The binder, an antibody Fv, covers a loop of Sulfolobales thioredoxin in which charged residues run into aromatic and other nonpolar ones. All structures and outcomes here are computed predictions, not measurements.

Target sequence: MKAKKLILVTSESHPSHKAFLKVTEDLSKELNIEKEIKIEDYSFLTDYGEKDDFGMPFLPQLLIQTEDGKIIPVLTQMPFNQKLQPDPEKGKEEALNKIKNIT

Starting binder: VH: QVQLQQSGPRLVRPSQTLSLTCAISGDSINSVNVLWSWIRQSPSRGLEWLGRTLVGLGPSNDYAVSVKSRITVNPDTSRNQFTLQLNSVTPEDTALYYCARAFLPEGHFMAMFDYWGQGTLVTVSS VL: QSALTQPASVSGSPGQSITISCTGTSSDDEGFIFVSWYQQHPDKAPKVLLYEDSTLASGVSSRFSGSKSGNTASLTISGLQAEDQADYHCSSRASSRQRVFGGGTKLTVL

Co-folded model of the target and the binder:
């Protein structure tokens, strides 16, 4: 099973937006697959996204679409560094590990 | 400030229904950022989540697969309390039962069990 | 048995650091996310230390820290103290709308 496409669902006003974009861009280049950016697409996250403990969709989330058509979340929490700033390099590592375990 | 006070019988016979009550003080059962939960603990299985009720955002219950056919969690908003009913008990249901508040802080996605009742040791024995 | 695997016991000396592991057994696409850690002293209810993998609960010492990589989460206690001697439980979301706990780890401070 191969990853076909990265899908980032995000909001430009979210504090982690830029970090999620960086992870998405870096993974698209490393894996040589296309990416799609969806802005505030809560319907998509209701169908395919991770939910909070109350069952509500949240953003940002980075998902993959596999060649057989499955859509799976691969990054739903941006890790933070010691200065309480987003750490997209660690986020990329977490997403990549998840993708490798699926594919 | 928040306190969960448990009550209910400590001995239940096999095939009967285990019923426990958790009374809430210092918070409202209708709070929108909380799930009201039951957890039990035994030497053989450790801590085991049984189920929860969400009241404040509209009634919604979730139950552990292992007990889903036998369990009911009922809120009582007029008394600010919630109950556990576990039907058709066997000695395997002998455990220390806790009620707990699962609180979801703003900006977070998973509730944590931040307040627990005192625990009720329930023995299921003939 | 429990769905999350923890060592049965760990030990350390005062002032040292120790790490307790928690390993999930479910699929990466549905389970073992949002790991929490609870401390339980004898005859007491559990007390939350960390939630969402690494976020400290209010009023909890920064000597406690958490991490998660792949299917394994870790609780680290630095500067061990005698009062840290307790049972430690991890918890995570399992499949949709389910919660699981690990079997627990007894920490002995020698």
């Amino acid at each position: 099973m191969k990853a076909k496409k990265l899908i980032l669902v995000t909001s430009e006003s979210h504090p982690s937006h830029k970090a999620f974009l960086k992870v998405t861009e870096d993974l698209s280049k490393e894996l040589n697959i296309e990416k799609e950016i969806k802005i505030e697409d809560y319907s998509f996250l209701t169908d395919y996204g991770e939910k909070d403990d109350f069952g509500m969709p949240f953003l940002p989330q980075l998902l993959i679409q596999t060649e057989d058509g499955k859509i799976i979340p691969v990054l739903t929490q941006m890790p933070f560094n010691q200065k309480l700033q987003p750490d997209p390099e660690k986020g990329k590592e977490e997403a990549l590990n998840k993708i490798k375990n699926i594919t | 400030q928040v306190q969960l006070q448990q009550s209910g019988p400590r001995l239940v016979r096999p095939s009967q229904t285990l019923s426990l009550t958790c009374a809430i003080s210092g918070d409202s059962i209708n709070s929108v950022n909380v799930l009201w939960s039951w957890i039990r603990q035994s030497p053989s299985r450790g801590l085991e989540w049984l189920g929860r009720t969400l009241v404040g955002l509209g009634p919604s219950n979730d139950y552990a697969v292992s007990v889903k056919s036998r369990i009911t969690v009922n809120p009582d908003t007029s008394r600010n309390q919630f109950t556990l009913q576990l039907n058709s008990v066997t000695p395997e249901d002998t455990a220390l039962y806790y009620c707990a508040r699962a609180f979801l802080p703003e900006g977070h996605f998973m509730a944590m069990f931040d307040y627990w009742g005192q625990g009720t040791l329930v023995t299921v024995s003939s | 048995q429990s769905a999350l695997t923890q060592p049965a016991s760990v030990s350390g000396s005062p002032g040292q650091s120790i790490t307790i592991s928690c390993t999930g057994t479910s699929s990466d696409d549905e389970g073992f996310i949002f790991v929490s850690w609870y401390q339980q002293h004898p005859d007491k209810a559990p007390k939350v230390l960390l939630y969402e993998d690494s976020t400290l609960a209010s009023g909890v010492s920064s000597r406690f820290s958490g991490s998660k990589s792949g299917n394994t989460a870790s609780l680290t206690i630095s500067g061990l103290q005698a009062e840290d001697q307790a049972d430690y439980h991890c918890s995570s979301r399992a499949s949709s709308r389910q919660r699981v706990f690990g079997g627990g780890t007894k920490l002995t401070v020698l």

Numbering is sequential along each chain; binder residues carry VH or VL, and unprefixed residues are the target's. Initially, VH L35, L54, L57 and L104 surround the target's F54. VH R52 and VL R99 form salt bridges with D53, and VL R93 with E50. Each mutant is built on and compared with the baseline, the best design so far.

The binder with VL I33K is predicted to match the baseline. In CDR-L1, packing against E50 gives way to a salt bridge, but the lysine also approaches the like charge of K98, which may cancel the gain. The isoleucine stays.

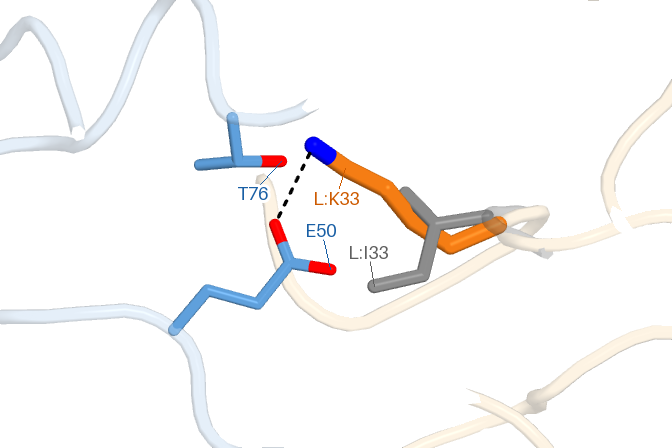
VL I33K near E50 and T76, with the old side chain gray, the new one orange and target residues blue. Here and below, any dashes link polar atoms that lie close in one sampled model; the description keeps to bonds found in a majority of the models.

VH M110K loosens the binder's predicted hold and is dropped. This CDR-H3 methionine rests against D53. Lysine might seem to suit an aspartate neighbor, but the mutant cannot be placed reliably on the target.

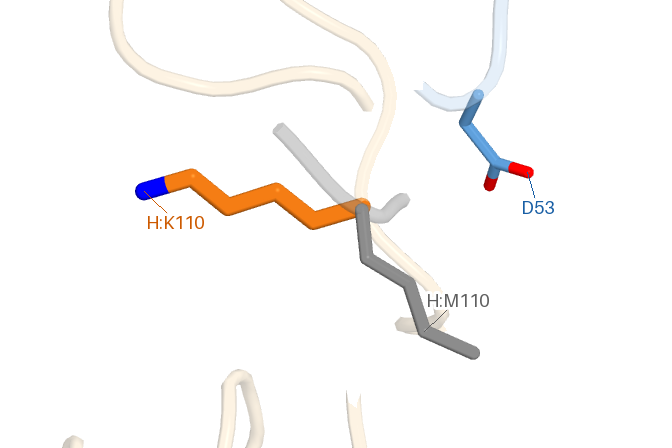
VH M110K beside D53, overlaid on the baseline pose.

The VH V34W mutant looks like a worse binder in the prediction and is set aside. The CDR-H1 valine only grazes F54, and tryptophan leaves the binding arrangement uncertain, perhaps because its bulk disturbs the loop.

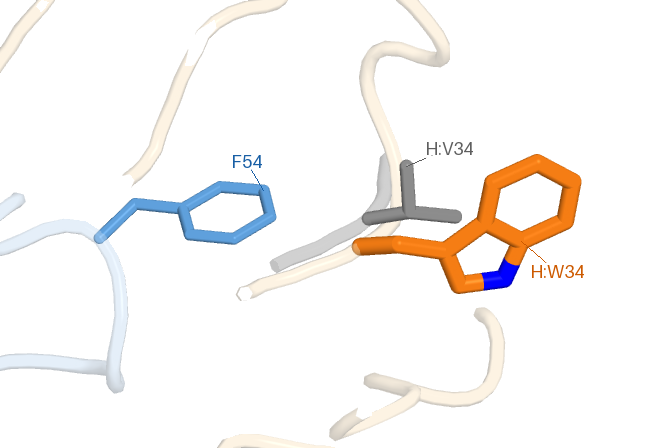
VH V34W with F54.

The binder with VH L35A and VL F34Y is predicted to outbind the baseline, and both mutations are carried forward. The CDR-H1 alanine still contacts F54, while the CDR-L1 tyrosine gives up packing against F58 and adds a hydrogen bond to Q77. Elsewhere, VH A111 gains contact with F54 and VH F109 loses D52. Extra room for F54 or the new hydroxyl could be responsible.

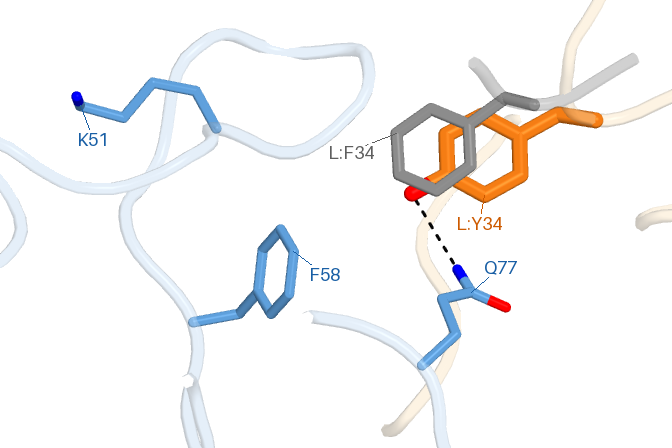
VL F34Y with K51, F58 and Q77.

VH N33S leaves the predicted hold neither tighter nor looser and is not kept. Both side chains merely brush F54 from CDR-H1.

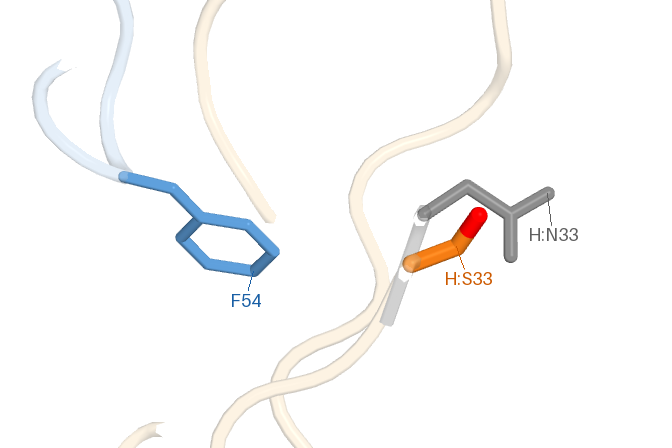
VH N33S with F54.

The VH F109L mutant looks about as good as the baseline in the model. Leucine preserves this CDR-H3 position's backbone hydrogen bond with D53 and its contacts with F58 and Q77, so the ring appears dispensable. Phenylalanine remains.

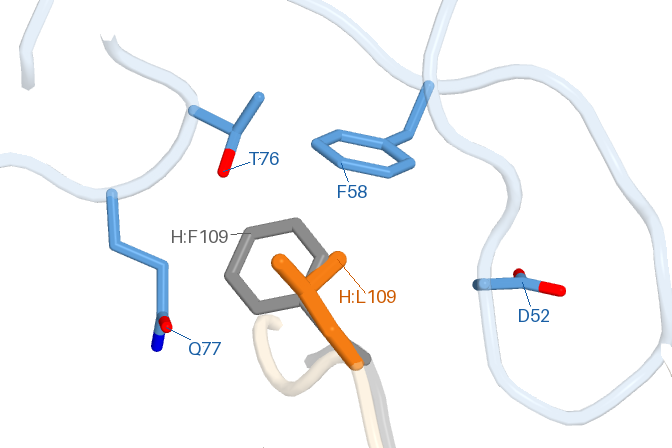
VH F109L among D52, F58, T76 and Q77.

The binder with VH V34F is predicted to fall far short of the baseline. Valine's glancing contact with F54 gives way to a poorly defined complex. As with tryptophan, the position probably lacks room for a ring, and valine stays.

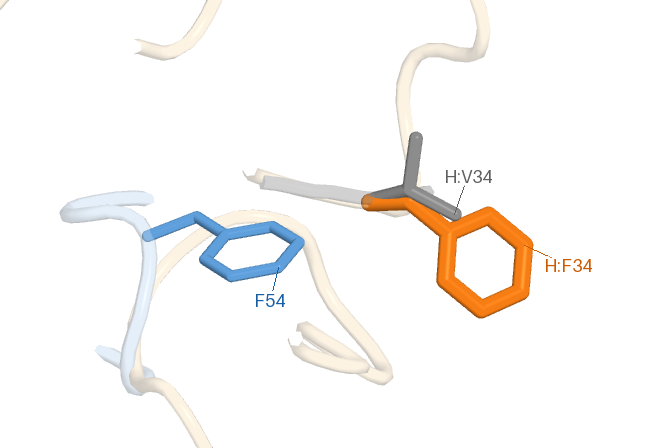
VH V34F near F54, overlaid on the baseline pose.

Together, VH A35W and VL Y34L make the predicted hold much looser and are discarded. No dependable structure emerges. Tryptophan may crowd F54 where alanine fits, and leucine cannot supply the tyrosine's hydrogen bond to Q77, but their effects cannot be separated.

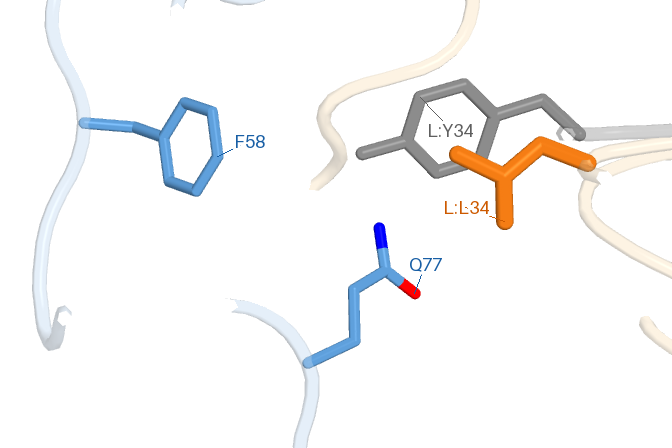
VL Y34L with F58 and Q77, overlaid on the baseline pose.

The VH N33M mutant looks neither better nor worse in the prediction, so asparagine stays. Methionine, like asparagine and serine, only skims F54, suggesting a tolerant position.

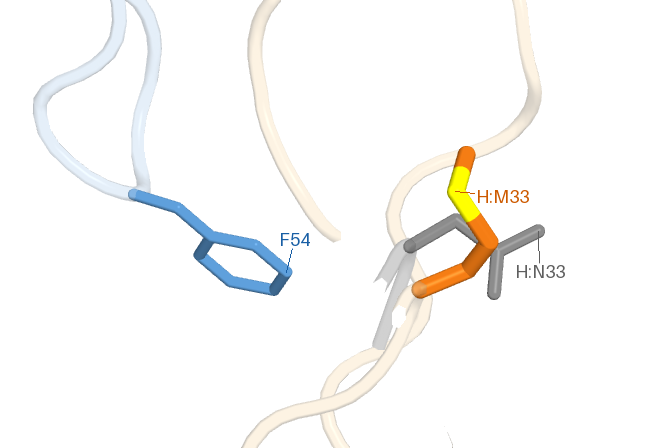
VH N33M with F54.

The binder with VH M110K and VL Y34L is predicted to underperform the baseline badly, and neither is kept. The pair replaces side chains that contact D53 and Q77, and its placement is unresolved. The lysine was unfavorable alone, but on an earlier baseline, so the leucine's share is uncertain.

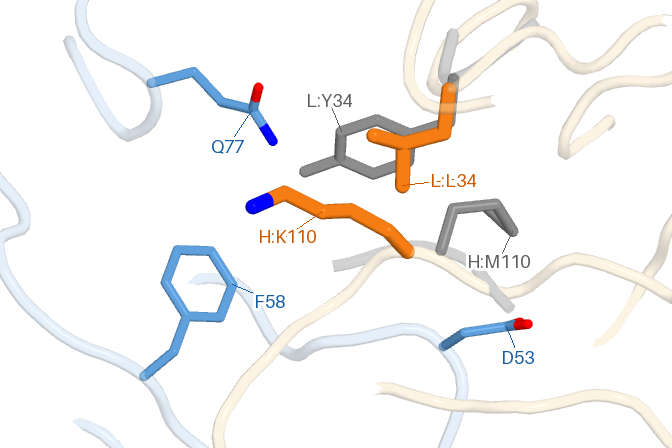
VH M110K and VL Y34L with D53, F58 and Q77, overlaid on the baseline pose.

VH M110G makes the predicted hold far tighter and enters the baseline. Glycine keeps little of methionine's contact with D53, yet VH R52 and VH A102 now meet F54, and VH F109 regains D52. The salt bridge from VH R52 to D53 is lost, as is packing between VL Y34 and Q77. Removing the side chain plausibly lets CDR-H3 settle around the target loop, which would also fit the poor result with the long lysine.

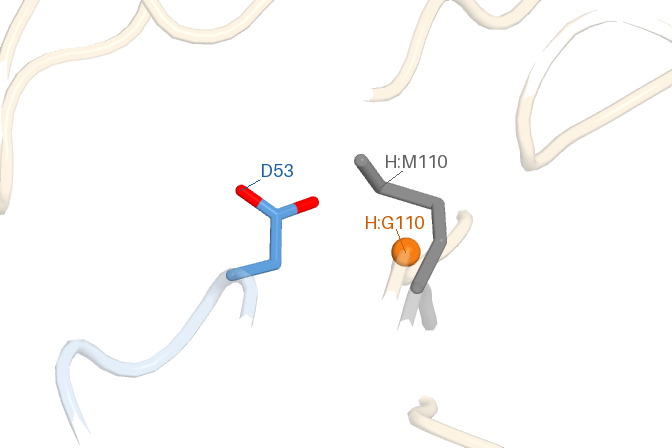
VH M110G beside D53.

The VL R97K mutant looks level with the baseline in the model and is not adopted. The CDR-L3 arginine hydrogen-bonds to the backbone of F54 and G55 and lies against G55, whereas lysine makes no lasting contact. The contacts do not explain why this loss costs so little.

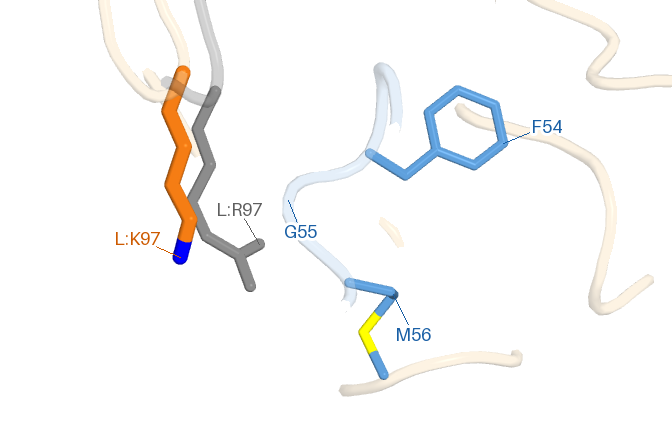
VL R97K with F54, G55 and M56.

The binder with VH R52I and VL R97S is expected to underperform the baseline, so both arginines stay. Neither replacement engages the target steadily, which removes hydrogen bonds to the backbone of D53, F54 and G55 along with nearby packing. VL R93 also loses its salt bridge to E50, although VL Y34 gains a hydrogen bond there. The tolerance of VL R97K points toward VH R52, in CDR-H2, as the larger loss, without proving it.

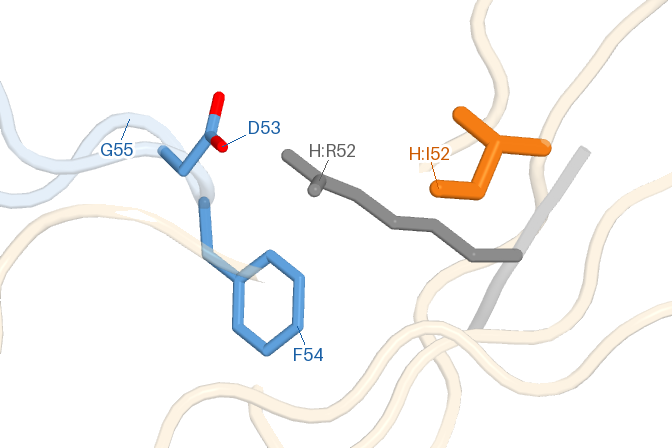
VH R52I with D53, F54 and G55.

Combining VL Y34N with VL R99Y greatly loosens the predicted hold, and both are dropped. In this baseline, VL Y34 hydrogen-bonds to the backbone of K51 and lies along K51, D52 and D53, while VL R99 pairs with D53. The mutant has no trustworthy placement; lost packing, lost charge or both may be the cause.

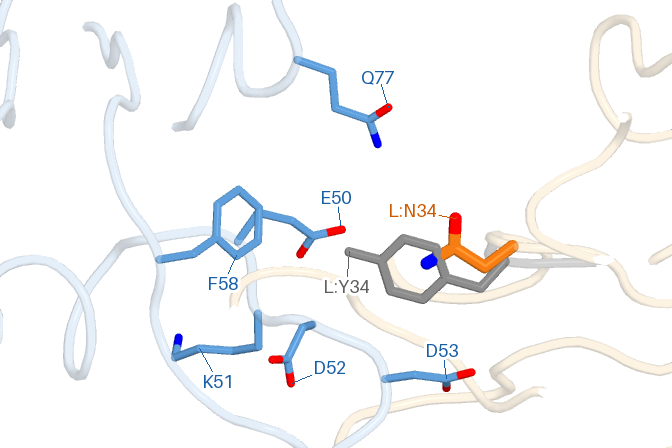
VL Y34N with E50 to D53, F58 and Q77, overlaid on the baseline pose.

The VL R99E mutant looks like a far worse binder in the prediction and is rejected. It replaces the CDR-L3 salt-bridge partner of D53 with a negative charge. The complex is ill defined, and repulsion is a likely reason.

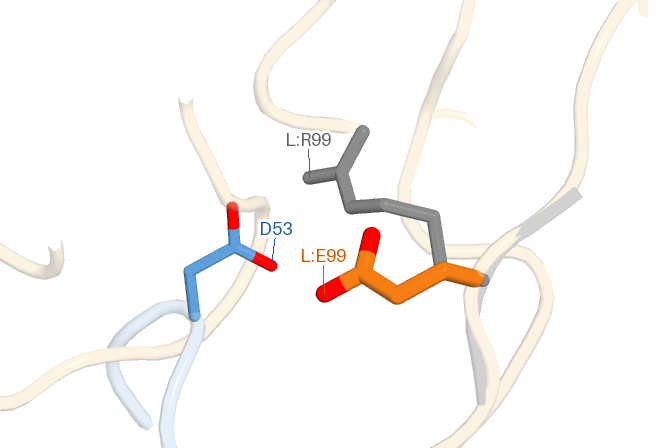
VL R99E beside D53, overlaid on the baseline pose.

The binder with VH L57S and VH M112P is predicted to trail the baseline by a wide margin and is set aside. The CDR-H2 leucine only brushes F54 and M56 here, and the CDR-H3 methionine has no persistent target contact, so contacts do not account for the mutant's uncertain placement. Proline may distort CDR-H3.

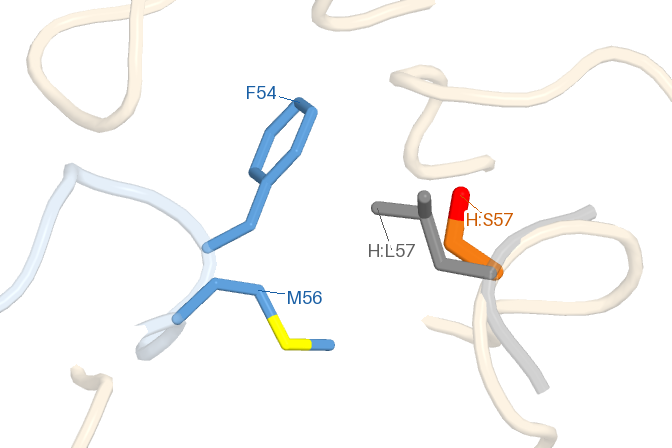
VH L57S with F54 and M56, overlaid on the baseline pose.

VL S96V tightens the predicted hold and is carried forward. Serine at this CDR-L3 position makes no stable contact, whereas valine reaches K51, probably using the nonpolar stretch of the lysine as a packing surface.

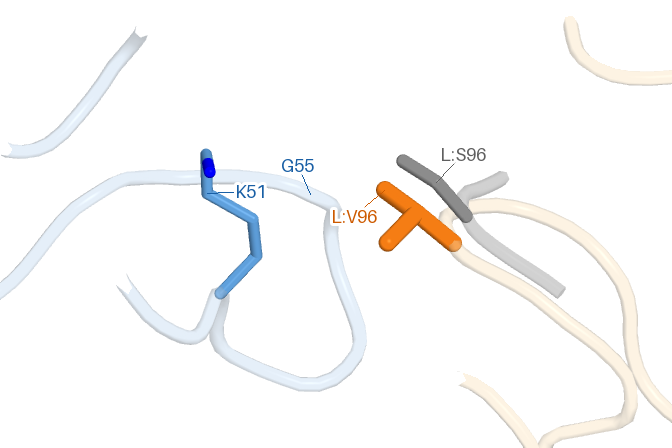
VL S96V with K51 and G55.

The VH L57G mutant looks equivalent to the baseline in the model, and leucine stays. Glycine gives up the leucine's packing against F54 at no evident cost. This suggests that VH M112P was the more damaging half of the earlier pair, though serine is untested alone.

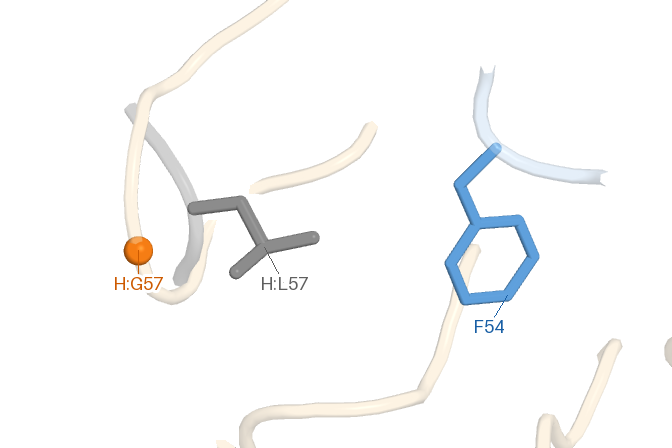
VH L57G with F54.

The best design carries VH L35A, VH M110G, VL F34Y and VL S96V. Its interface is modelled with confidence, and it is predicted to bind far better than the start.

Final binder: VH: QVQLQQSGPRLVRPSQTLSLTCAISGDSINSVNVAWSWIRQSPSRGLEWLGRTLVGLGPSNDYAVSVKSRITVNPDTSRNQFTLQLNSVTPEDTALYYCARAFLPEGHFGAMFDYWGQGTLVTVSS VL: QSALTQPASVSGSPGQSITISCTGTSSDDEGFIYVSWYQQHPDKAPKVLLYEDSTLASGVSSRFSGSKSGNTASLTISGLQAEDQADYHCSSRASVRQRVFGGGTKLTVL

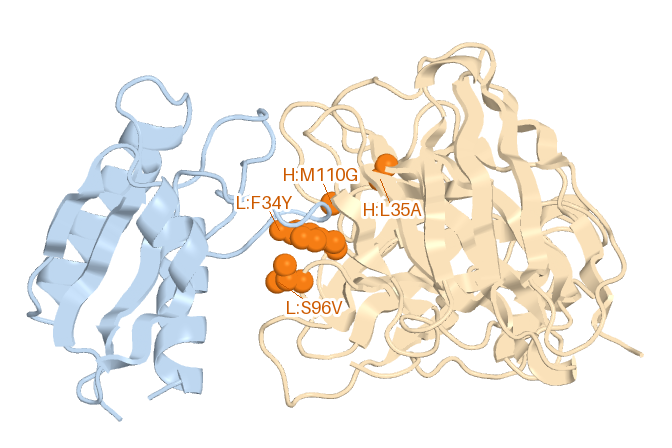
The final complex, with the target pale blue, the binder pale orange and side chains that differ from the start as orange spheres.

The predictions favor a binder organized around D53 and F54. D53 takes a positive partner at VL R99 and hydrogen bonds from VH R52 and the backbones of VH F109 and VH A111. F54 sits in a largely nonpolar pocket of VH alanines 35, 102 and 111 and VH leucines 54 and 104, flanked by VH R52, with glycine preferred nearby at VH 110. Along E50 and K51, the favored design places arginine at VL 93, tyrosine at VL 34 and a small hydrophobic residue at VL 96.

Either phenylalanine or leucine serves at VH 109, and VH 33, VH 57, VL 33 and VL 97 tolerate the single mutations tried. The predictions disfavor aromatic bulk at VH 34, lysine at VH 110 and negative charge at VL 99. On the weaker evidence of paired mutations, they also argue against tryptophan at VH 35, proline at VH 112, and giving up VH R52 or VL Y34.